The binder covers a mostly helical surface of HpaR, the homoprotocatechuate degradation operon regulator from Thermaceae. Along one helix, exposed hydrophobic side chains lie among polar residues and arginines, and a loop from later in the chain extends the surface. The starting design was a 92-residue minibinder. All structures and outcomes here were computed by a model and, though plausible, have not been verified by experiment.

Target sequence: MTSSPDPDPLRLMNAFWQLRTLLAVRFGRRVEGETGINPKDFFALMAIDSGFSYPSDLAQHFMQPTYSVSRIVEGLTSAGLIEREFDESDARRTRLSLTPKGQEKLQAAKEVWRNEIRAVLRRLPLEHQEQLIQHLETLARLSREEPEG

Starting binder sequence: SELVDELKDEIRKLGPFADRVERVLRRLQEVPKSSDVDLVNMLIFMAIDQGEPEAFAEFLRQMFGGVEGSGEEVLERLLRRAEEVIEEAERQ

Predicted structure:
């Protein structure tokens, strides 16, 4: 009897990107219909709310070109969901923040996102849901740590 | 397939590449699995997720480095490679 070979790492990445894309599609359909914002807007609002308050921070966070982020920021601003505020610590920069309307949209969209994730996870037995989450958390932690030697 | 039908609106955002991306993705779901098939399938999903060719190319540059060309040139190369991989898989 021979041991099983190691799984091809590309299977992991292929599965990840398929799941990510399908979750984004399901979320996008519901969130836009229920709240009027699209997934890019949602994730930008979440990032700004979490402290990525400058367009350059958003570009780095999303691994996107600055022009693409600028277009998202312009759209959110014209929709009244974010505003630029004078940065008292650096007069040459303005920081991004959510308006009250932006906060309301963000909270509504978070609930849609939670429900879509719940629906997918609940296709697995509860024990498997826990194991999946724990393995992903472990890999994320190990990936932040530089391997020794 | 159901997967491709679910992604139709997202694929349409790729503009002149949309029909070709759709055809390639459908065939990738039908051919025997291999590392080459998995790789091009993964990259097609990344392109769909990014929603436009230049965003896809910049994402790849930041993730992997060394990606040359405009976003349209990058997507064209991906599609040619995927078509080659599909033809090779169908001959097996």
């Amino acid at each position: 009897m021979t041991s099983s070979p190691d799984p091809d790492p590309l299977r992991l990445m292929n599965a990840f990107w398929q799941l990510r894309t399908l979750l984004a599609v399901r979320f996008g359909r519901r969130v836009e219909g229920e709240t009027g914002i699209n997934p890019k807007d949602f994730f930008a609002l979440m990032a700004i709310d979490s402290g990525f308050s400058y367009p350059s921070d958003l570009a780095q966070h999303f691994m996107q070109p600055t022009y693409s982020v600028s277009r998202i920021v312009e759209g959110l601003t014209s929709a009244g969901l974010i505003e630029r505020e004078f940065d008292e610590s650096d007069a040459r920069r303005t920081r991004l923040s959510l308006t009250p309307k932006g906060q309301e949209k963000l909270q509504a969209a978070k609930e849609v996102w939670r429900n879509e994730i719940r629906a997918v996870l609940r296709r697995l037995p509860l024990e498997h849901q826990e194991q999946l989450i724990q393995h992903l958390e472990t890999l994320a932690r190990l990936s932040r740590e530089e391997p020794e030697g | 397939s159901e997967l491709v039908d679910e992604l139709k609106d997202e694929i349409r955002k790729l503009g002149p590449f949309a029909d070709r991306v759709e055809r390639v993705l459908r065939r990738l779901q039908e051919v025997p699995k291999s590392s080459d098939v998995d790789l091009v399938n993964m990259l097609i999903f990344m392109a769909i997720d990014q929603g436009e060719p230049e965003a896809f190319a910049e994402f790849l540059r930041q993730m992997f480095g060394g990606v040359e060309g405009s976003g349209e040139e990058v997507l064209e190369r991906l599609l040619r490679r995927a078509e080659e991989v599909i033809e090779e898989a169908e001959r097996q």

At the start, binder helix 1 lay against target Thr21, Leu22, Val25, Arg26 and Arg29. Helix 3 ran along the target from Asp8 to Thr21, with several side chains gathered around Trp17, while helix 4 met Trp17 and the loop bearing Met63 and Pro65. Each candidate was made from, and compared with, the current lead, which was initially this starting design.

## Candidate 1: Gln50Leu

Binder Gln50, on helix 3, formed a hydrogen bond with target Gln64. With leucine there, the candidate ranked lower and was dropped. The model could not place this binder on the target with confidence, so there were no new contacts to read. Leucine may be a poor match for this polar loop edge.

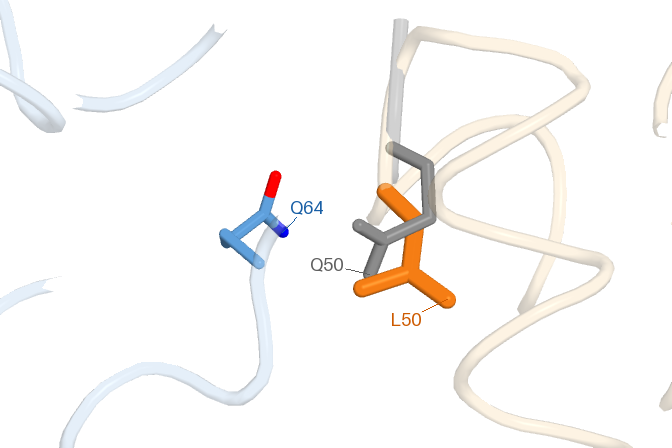
Gln50Leu beside target Gln64, with the old side chain in gray, the new one in orange and target residues in blue. The close-ups each come from a single predicted structure, whose polar contacts are dashed; the description keeps to bonds found in a majority of the models.

## Candidate 2: Gln62Glu

On binder helix 4, Gln62 rested against target Met63. Glutamate left the ranking essentially unchanged and was not kept. Glu62 found no lasting partner and binder Phe59 also lost Met63, while binder Glu10 gained a salt bridge to target Arg29. The losses and the gain may have offset each other.

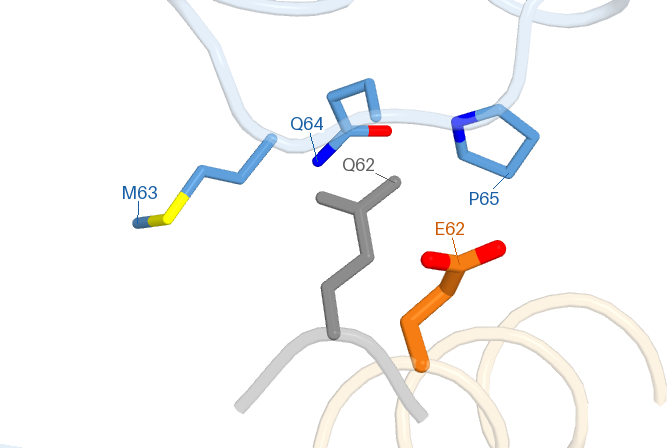
Gln62Glu near target Met63, Gln64 and Pro65.

## Candidate 3: Asp38Tyr

Binder Asp38, on helix 3, hydrogen-bonded to target Asn14 but sat close to another negative charge, target Asp8. The tyrosine variant was superior by the score and became the current lead. Tyr38 lay against target Asp8, Leu10, Arg11 and Asn14, and binder Met42 gained a backbone hydrogen bond with Asn14. Relief of charge repulsion, added packing or both could explain the improvement.

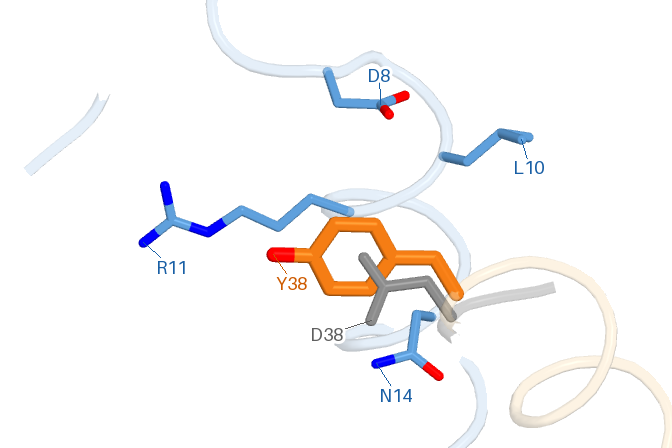
Asp38Tyr among target Asp8, Leu10, Arg11 and Asn14.

## Candidate 4: Leu3Tyr/Tyr38Leu

Binder Leu3, on helix 1, touched target Leu22, and Tyr38 covered the patch around target Leu10. The double substitution ranked level with the current lead, which stayed. Both new residues kept their predecessors' partners, and binder Ile48 picked up target Thr21. Position 38 apparently did not require a ring, though the paired change could have masked a cost.

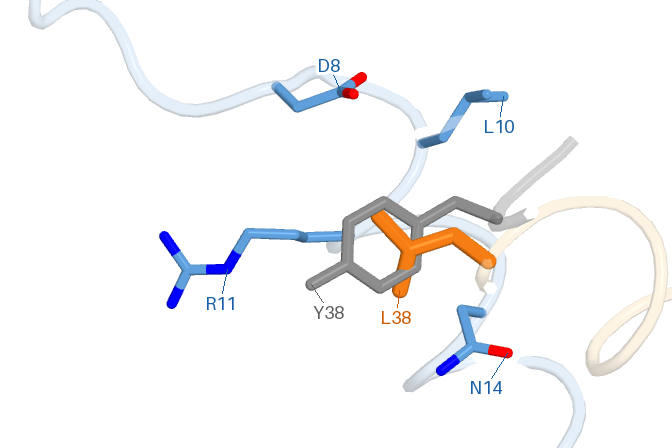
Tyr38Leu with target Asp8, Leu10, Arg11 and Asn14.

## Candidate 5: Tyr38Asn

Here binder Tyr38, spanning target Asp8, Leu10, Arg11 and Asn14, was replaced by a small amide. The score barely moved, and tyrosine was retained. Asn38 hydrogen-bonded to target Asp8 and touched Leu10, while binder Leu7 lost contact with target Leu22. Since asparagine resembles the original aspartate without its charge, the earlier gain probably came mainly from removing the repulsion.

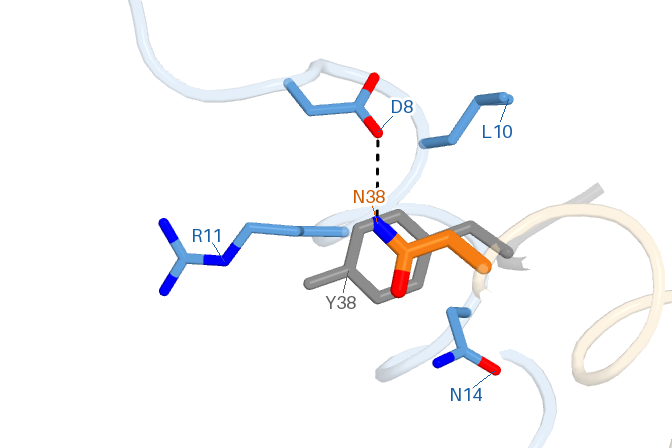
Tyr38Asn facing target Asp8, Leu10, Arg11 and Asn14.

## Candidate 6: Glu10Asp

Binder Glu10, on helix 1, leaned on target Val25. Shortening it to aspartate made no real difference to the ranking, so glutamate stayed. Asp10 still reached Val25 and formed a salt bridge with target Arg29. That charge pair may be worth little at an exposed edge, where water competes for both partners.

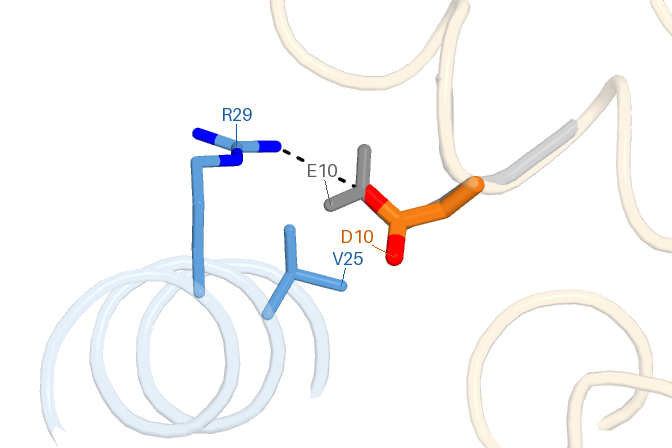
Glu10Asp near target Val25 and Arg29, with the old binder overlaid on the new pose.

## Candidate 7: Leu7Phe

In the current lead, Leu7 of binder helix 1 sat against target Leu22. The phenylalanine candidate was neither superior nor inferior and was set aside. Its ring reached target Thr21, Leu22 and Val25, but binder Leu3 lost its hold on Leu22. The larger side chain seems to have redistributed packing without improving it.

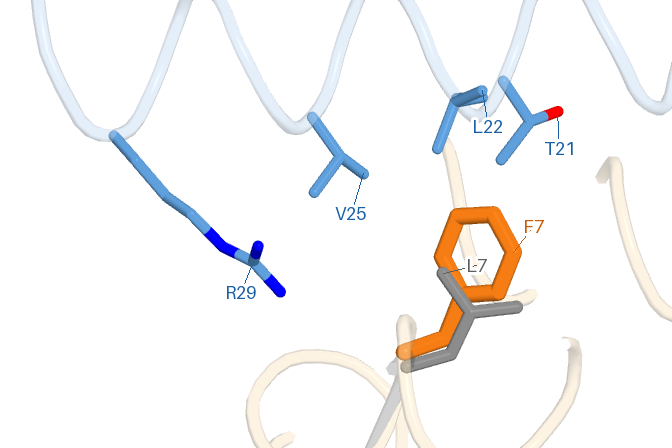
Leu7Phe by target Thr21, Leu22, Val25 and Arg29, with the old binder overlaid on the new pose.

## Candidate 8: Phe45Met

Binder Phe45, on helix 3, lay across target Trp17, Gln18 and Thr21. Methionine ranked about equally, leaving the current lead in place. Met45 kept Gln18 and Thr21 but not Trp17, suggesting that a flexible hydrophobic chain could do the useful part of the ring's work.

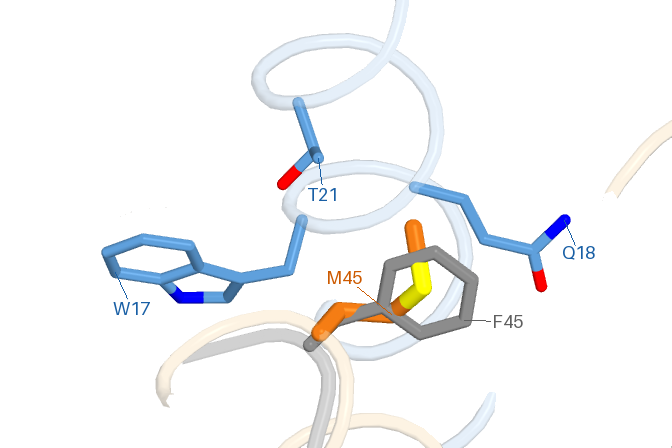
Phe45Met against target Trp17, Gln18 and Thr21.

## Candidate 9: Glu54Asn

Glu54, on binder helix 4, had no consistent contact with the target. Changing it to asparagine had no clear effect on the score, and the substitution was not adopted. Asn54 only grazed target Tyr67, so the position was probably too peripheral for this change to matter.

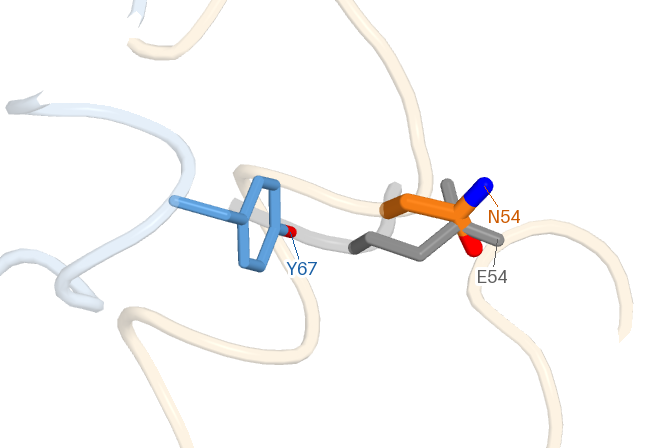
Glu54Asn near target Tyr67.

## Candidate 10: Gln50His/Glu58Ala

In the current lead, binder Gln50 just brushed target Gln64, and Glu58, on helix 4, did the same with target Pro65. The pair of substitutions ranked much the same and was not carried forward. Neither new residue held a target contact, so these faint interactions were apparently dispensable. A lost hydrogen bond alone therefore seems unlikely to explain Gln50Leu; histidine, unlike leucine, at least kept the position polar.

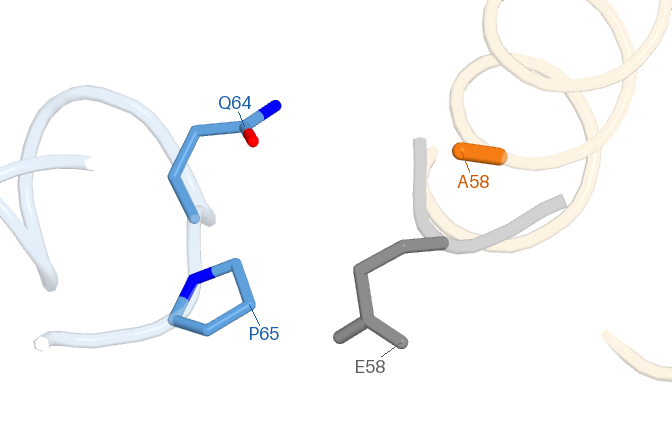
Glu58Ala beside target Gln64 and Pro65.

## Candidate 11: Ala55Tyr

Binder Ala55, on helix 4, made no stable contact with the target. With tyrosine in its place, the design ranked higher and took over as the current lead. Tyr55 rested against target Lys40. The longer side chain probably reached surface that alanine could not, and aromatic rings pack well along the hydrocarbon part of lysine.

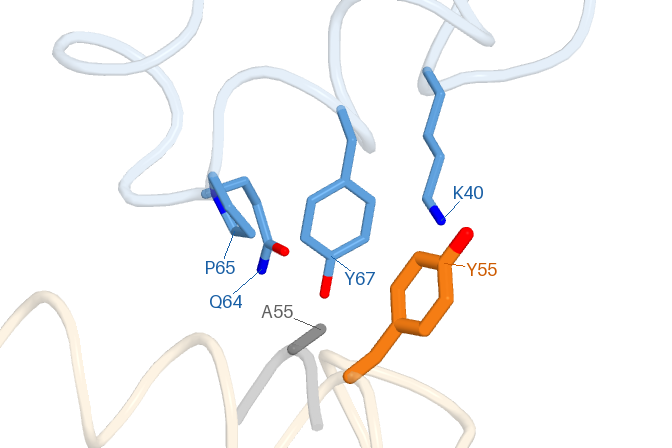
Ala55Tyr with target Lys40, Gln64, Pro65 and Tyr67.

## Candidate 12: Glu6Phe/Glu58Tyr

Binder Glu6, on helix 1, had a backbone hydrogen bond with target Arg29, while Glu58 touched target Pro65 and hydrogen-bonded to Tyr67. Together, the substitutions proved superior by the score, and both entered the current lead.

Phe6 kept the backbone bond and settled onto target Leu22 and Val25. Tyr58 spread across target Met63, Gln64 and Pro65, and binder Tyr55 left target Lys40. Both rings plausibly covered hydrophobic surface better than glutamate had, but neither substitution was tested alone, so their contributions cannot be separated.

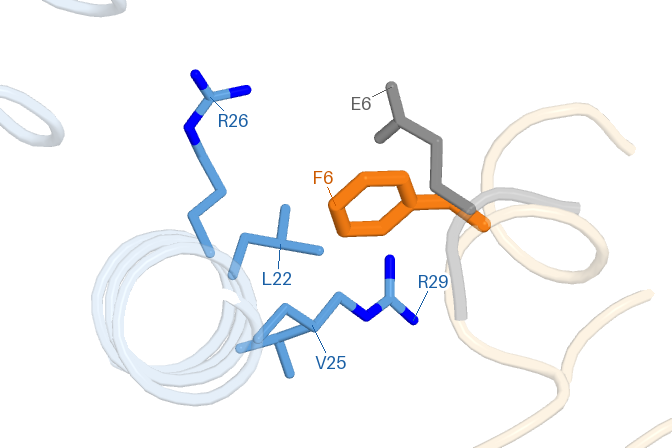
Glu6Phe alongside target Leu22, Val25, Arg26 and Arg29.

## Candidate 13: Leu3Ile

Near the start of binder helix 1, Leu3 contacted target Leu22. Its isomer isoleucine ranked no differently, and leucine remained. Ile3 met the same partner, as tyrosine had earlier, which suggests that this contact was not demanding about shape.

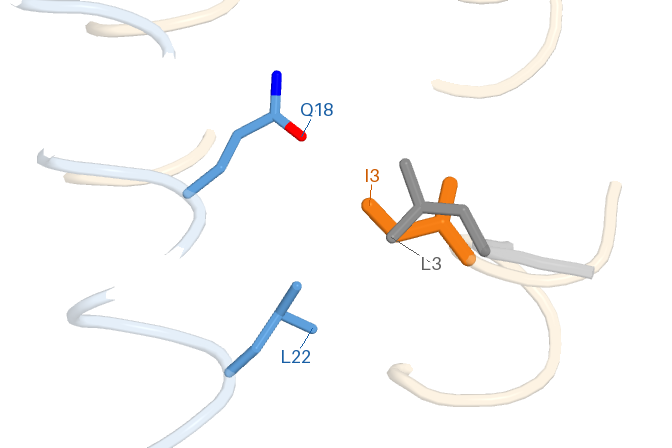
Leu3Ile near target Gln18 and Leu22.

## Candidate 14: Met42Asn

Binder Met42, on helix 3, nestled against target Met13, Asn14 and Trp17 and had a backbone hydrogen bond with Asn14. The asparagine candidate was inferior by the score and was discarded. Asn42 still touched Asn14 and Trp17 but lost Met13 and the backbone bond. A short, polar side chain probably underfilled this largely hydrophobic site and paid a price for shedding water there.

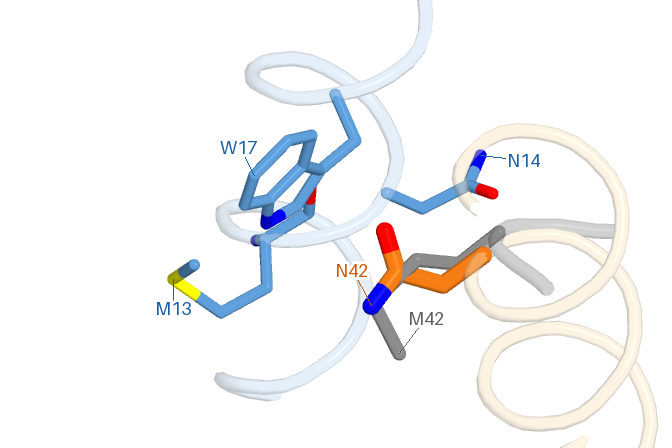
Met42Asn among target Met13, Asn14 and Trp17.

## Candidate 15: Tyr55Lys

By now binder Tyr55 lay against target Tyr67 and Ser68 and hydrogen-bonded to Arg71. Lysine ranked on a par with it, and tyrosine was kept. Lys55 gave up those interactions and brought its positive charge close to target Lys40 and Arg71. The contacts do not explain why this was tolerated, and the result cautions against treating the ring as essential.

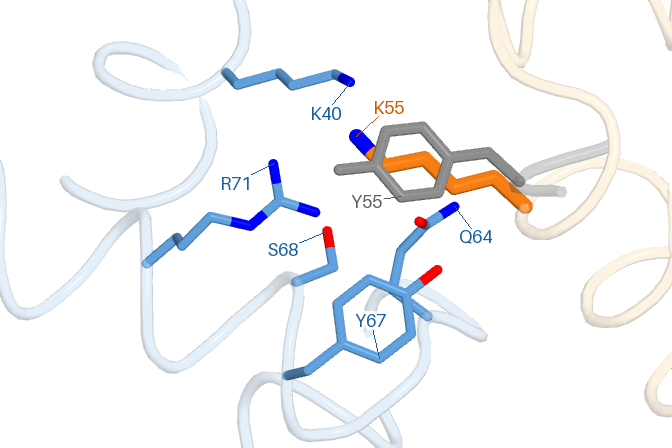
Tyr55Lys near target Lys40, Gln64, Tyr67, Ser68 and Arg71.

## Candidate 16: Glu10Arg

Binder Glu10 touched target Val25 and, in the current lead, formed a salt bridge with target Arg29. Reversing its charge left the rank about where it was, so the substitution was not taken up. Arg10 kept Val25 without the bridge, while binder Phe6 gained packing against target Arg29 and binder Phe45 against target Trp17. As with aspartate, the charge pair appeared to matter little, although the added packing may have compensated.

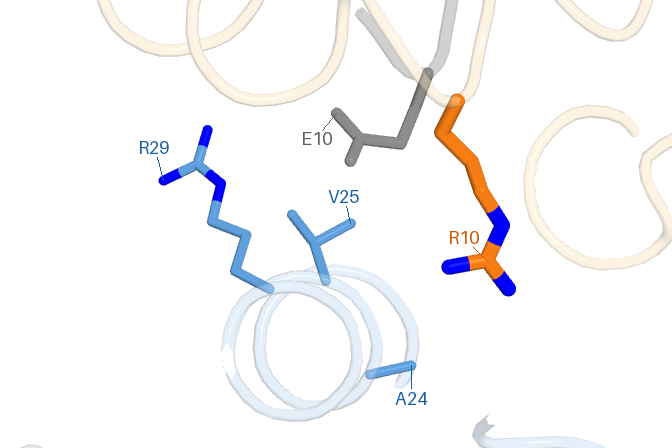
Glu10Arg by target Ala24, Val25 and Arg29.

## Candidate 17: Phe45Ile

Binder Phe45 lay on target Gln18 and Thr21, with a backbone hydrogen bond to Thr21. Isoleucine came out about even by the score and was not retained. Ile45 kept only the packing against Thr21, but binder Leu3 reached target Gln18 and binder Phe6 reached target Arg29. These contacts may have made up for the smaller side chain.

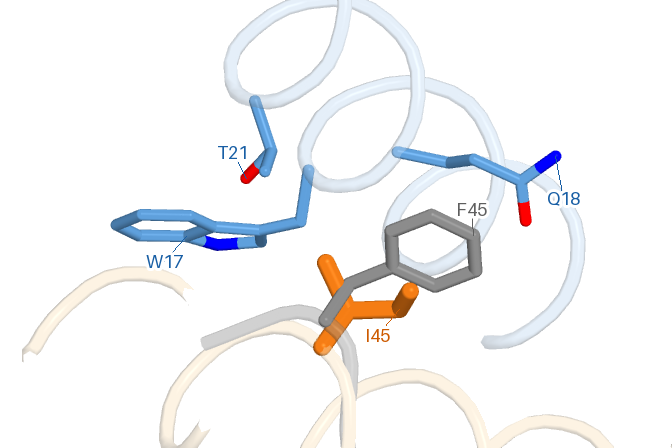
Phe45Ile facing target Trp17, Gln18 and Thr21.

## The resulting design

The best design was candidate 12, carrying Glu6Phe/Asp38Tyr/Ala55Tyr/Glu58Tyr. It ranked far higher than the starting design, and its interface was predicted with confidence.

Final binder sequence: SELVDFLKDEIRKLGPFADRVERVLRRLQEVPKSSDVYLVNMLIFMAIDQGEPEYFAYFLRQMFGGVEGSGEEVLERLLRRAEEVIEEAERQ

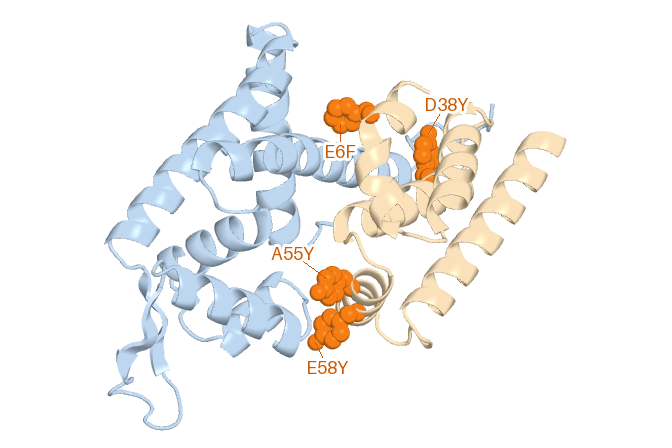
The final complex, with the target in pale blue, the binder in pale orange and the side chains that differ from the start as orange spheres.

## What the predictions favor on HpaR

The predictions favor a hydrophobic center around target Trp17, supplied by binder Met42, Met46 and Phe59. Position 42, which also reached target Met13, appears to need a long nonpolar side chain. Nearby position 45, over target Thr21, accepted phenylalanine, methionine or isoleucine. Binder Ser35, Asn41 and Asp49 provided polar links to target Asp8, Asn14 and Arg20, respectively, although these positions, like 46 and 59, were never varied.

Beside target Asp8, the model prefers an uncharged residue at binder position 38, with tyrosine, asparagine and, in a paired change, leucine all serving. On the flanks, it favors hydrophobic cover for target Leu22 and Val25 from binder positions 3, 6 and 7, and for the Met63 to Pro65 loop from position 58. Aromatic rings at 6 and 58 are supported only as a pair. Position 55 seems to benefit from more reach than alanine offers, without strictly needing tyrosine, while positions 10, 54 and 62 tolerated changes in charge.

The choices to avoid, by these predictions, are a negative charge at binder position 38, a short polar residue at 42 and leucine at 50, where a polar side chain looks safer.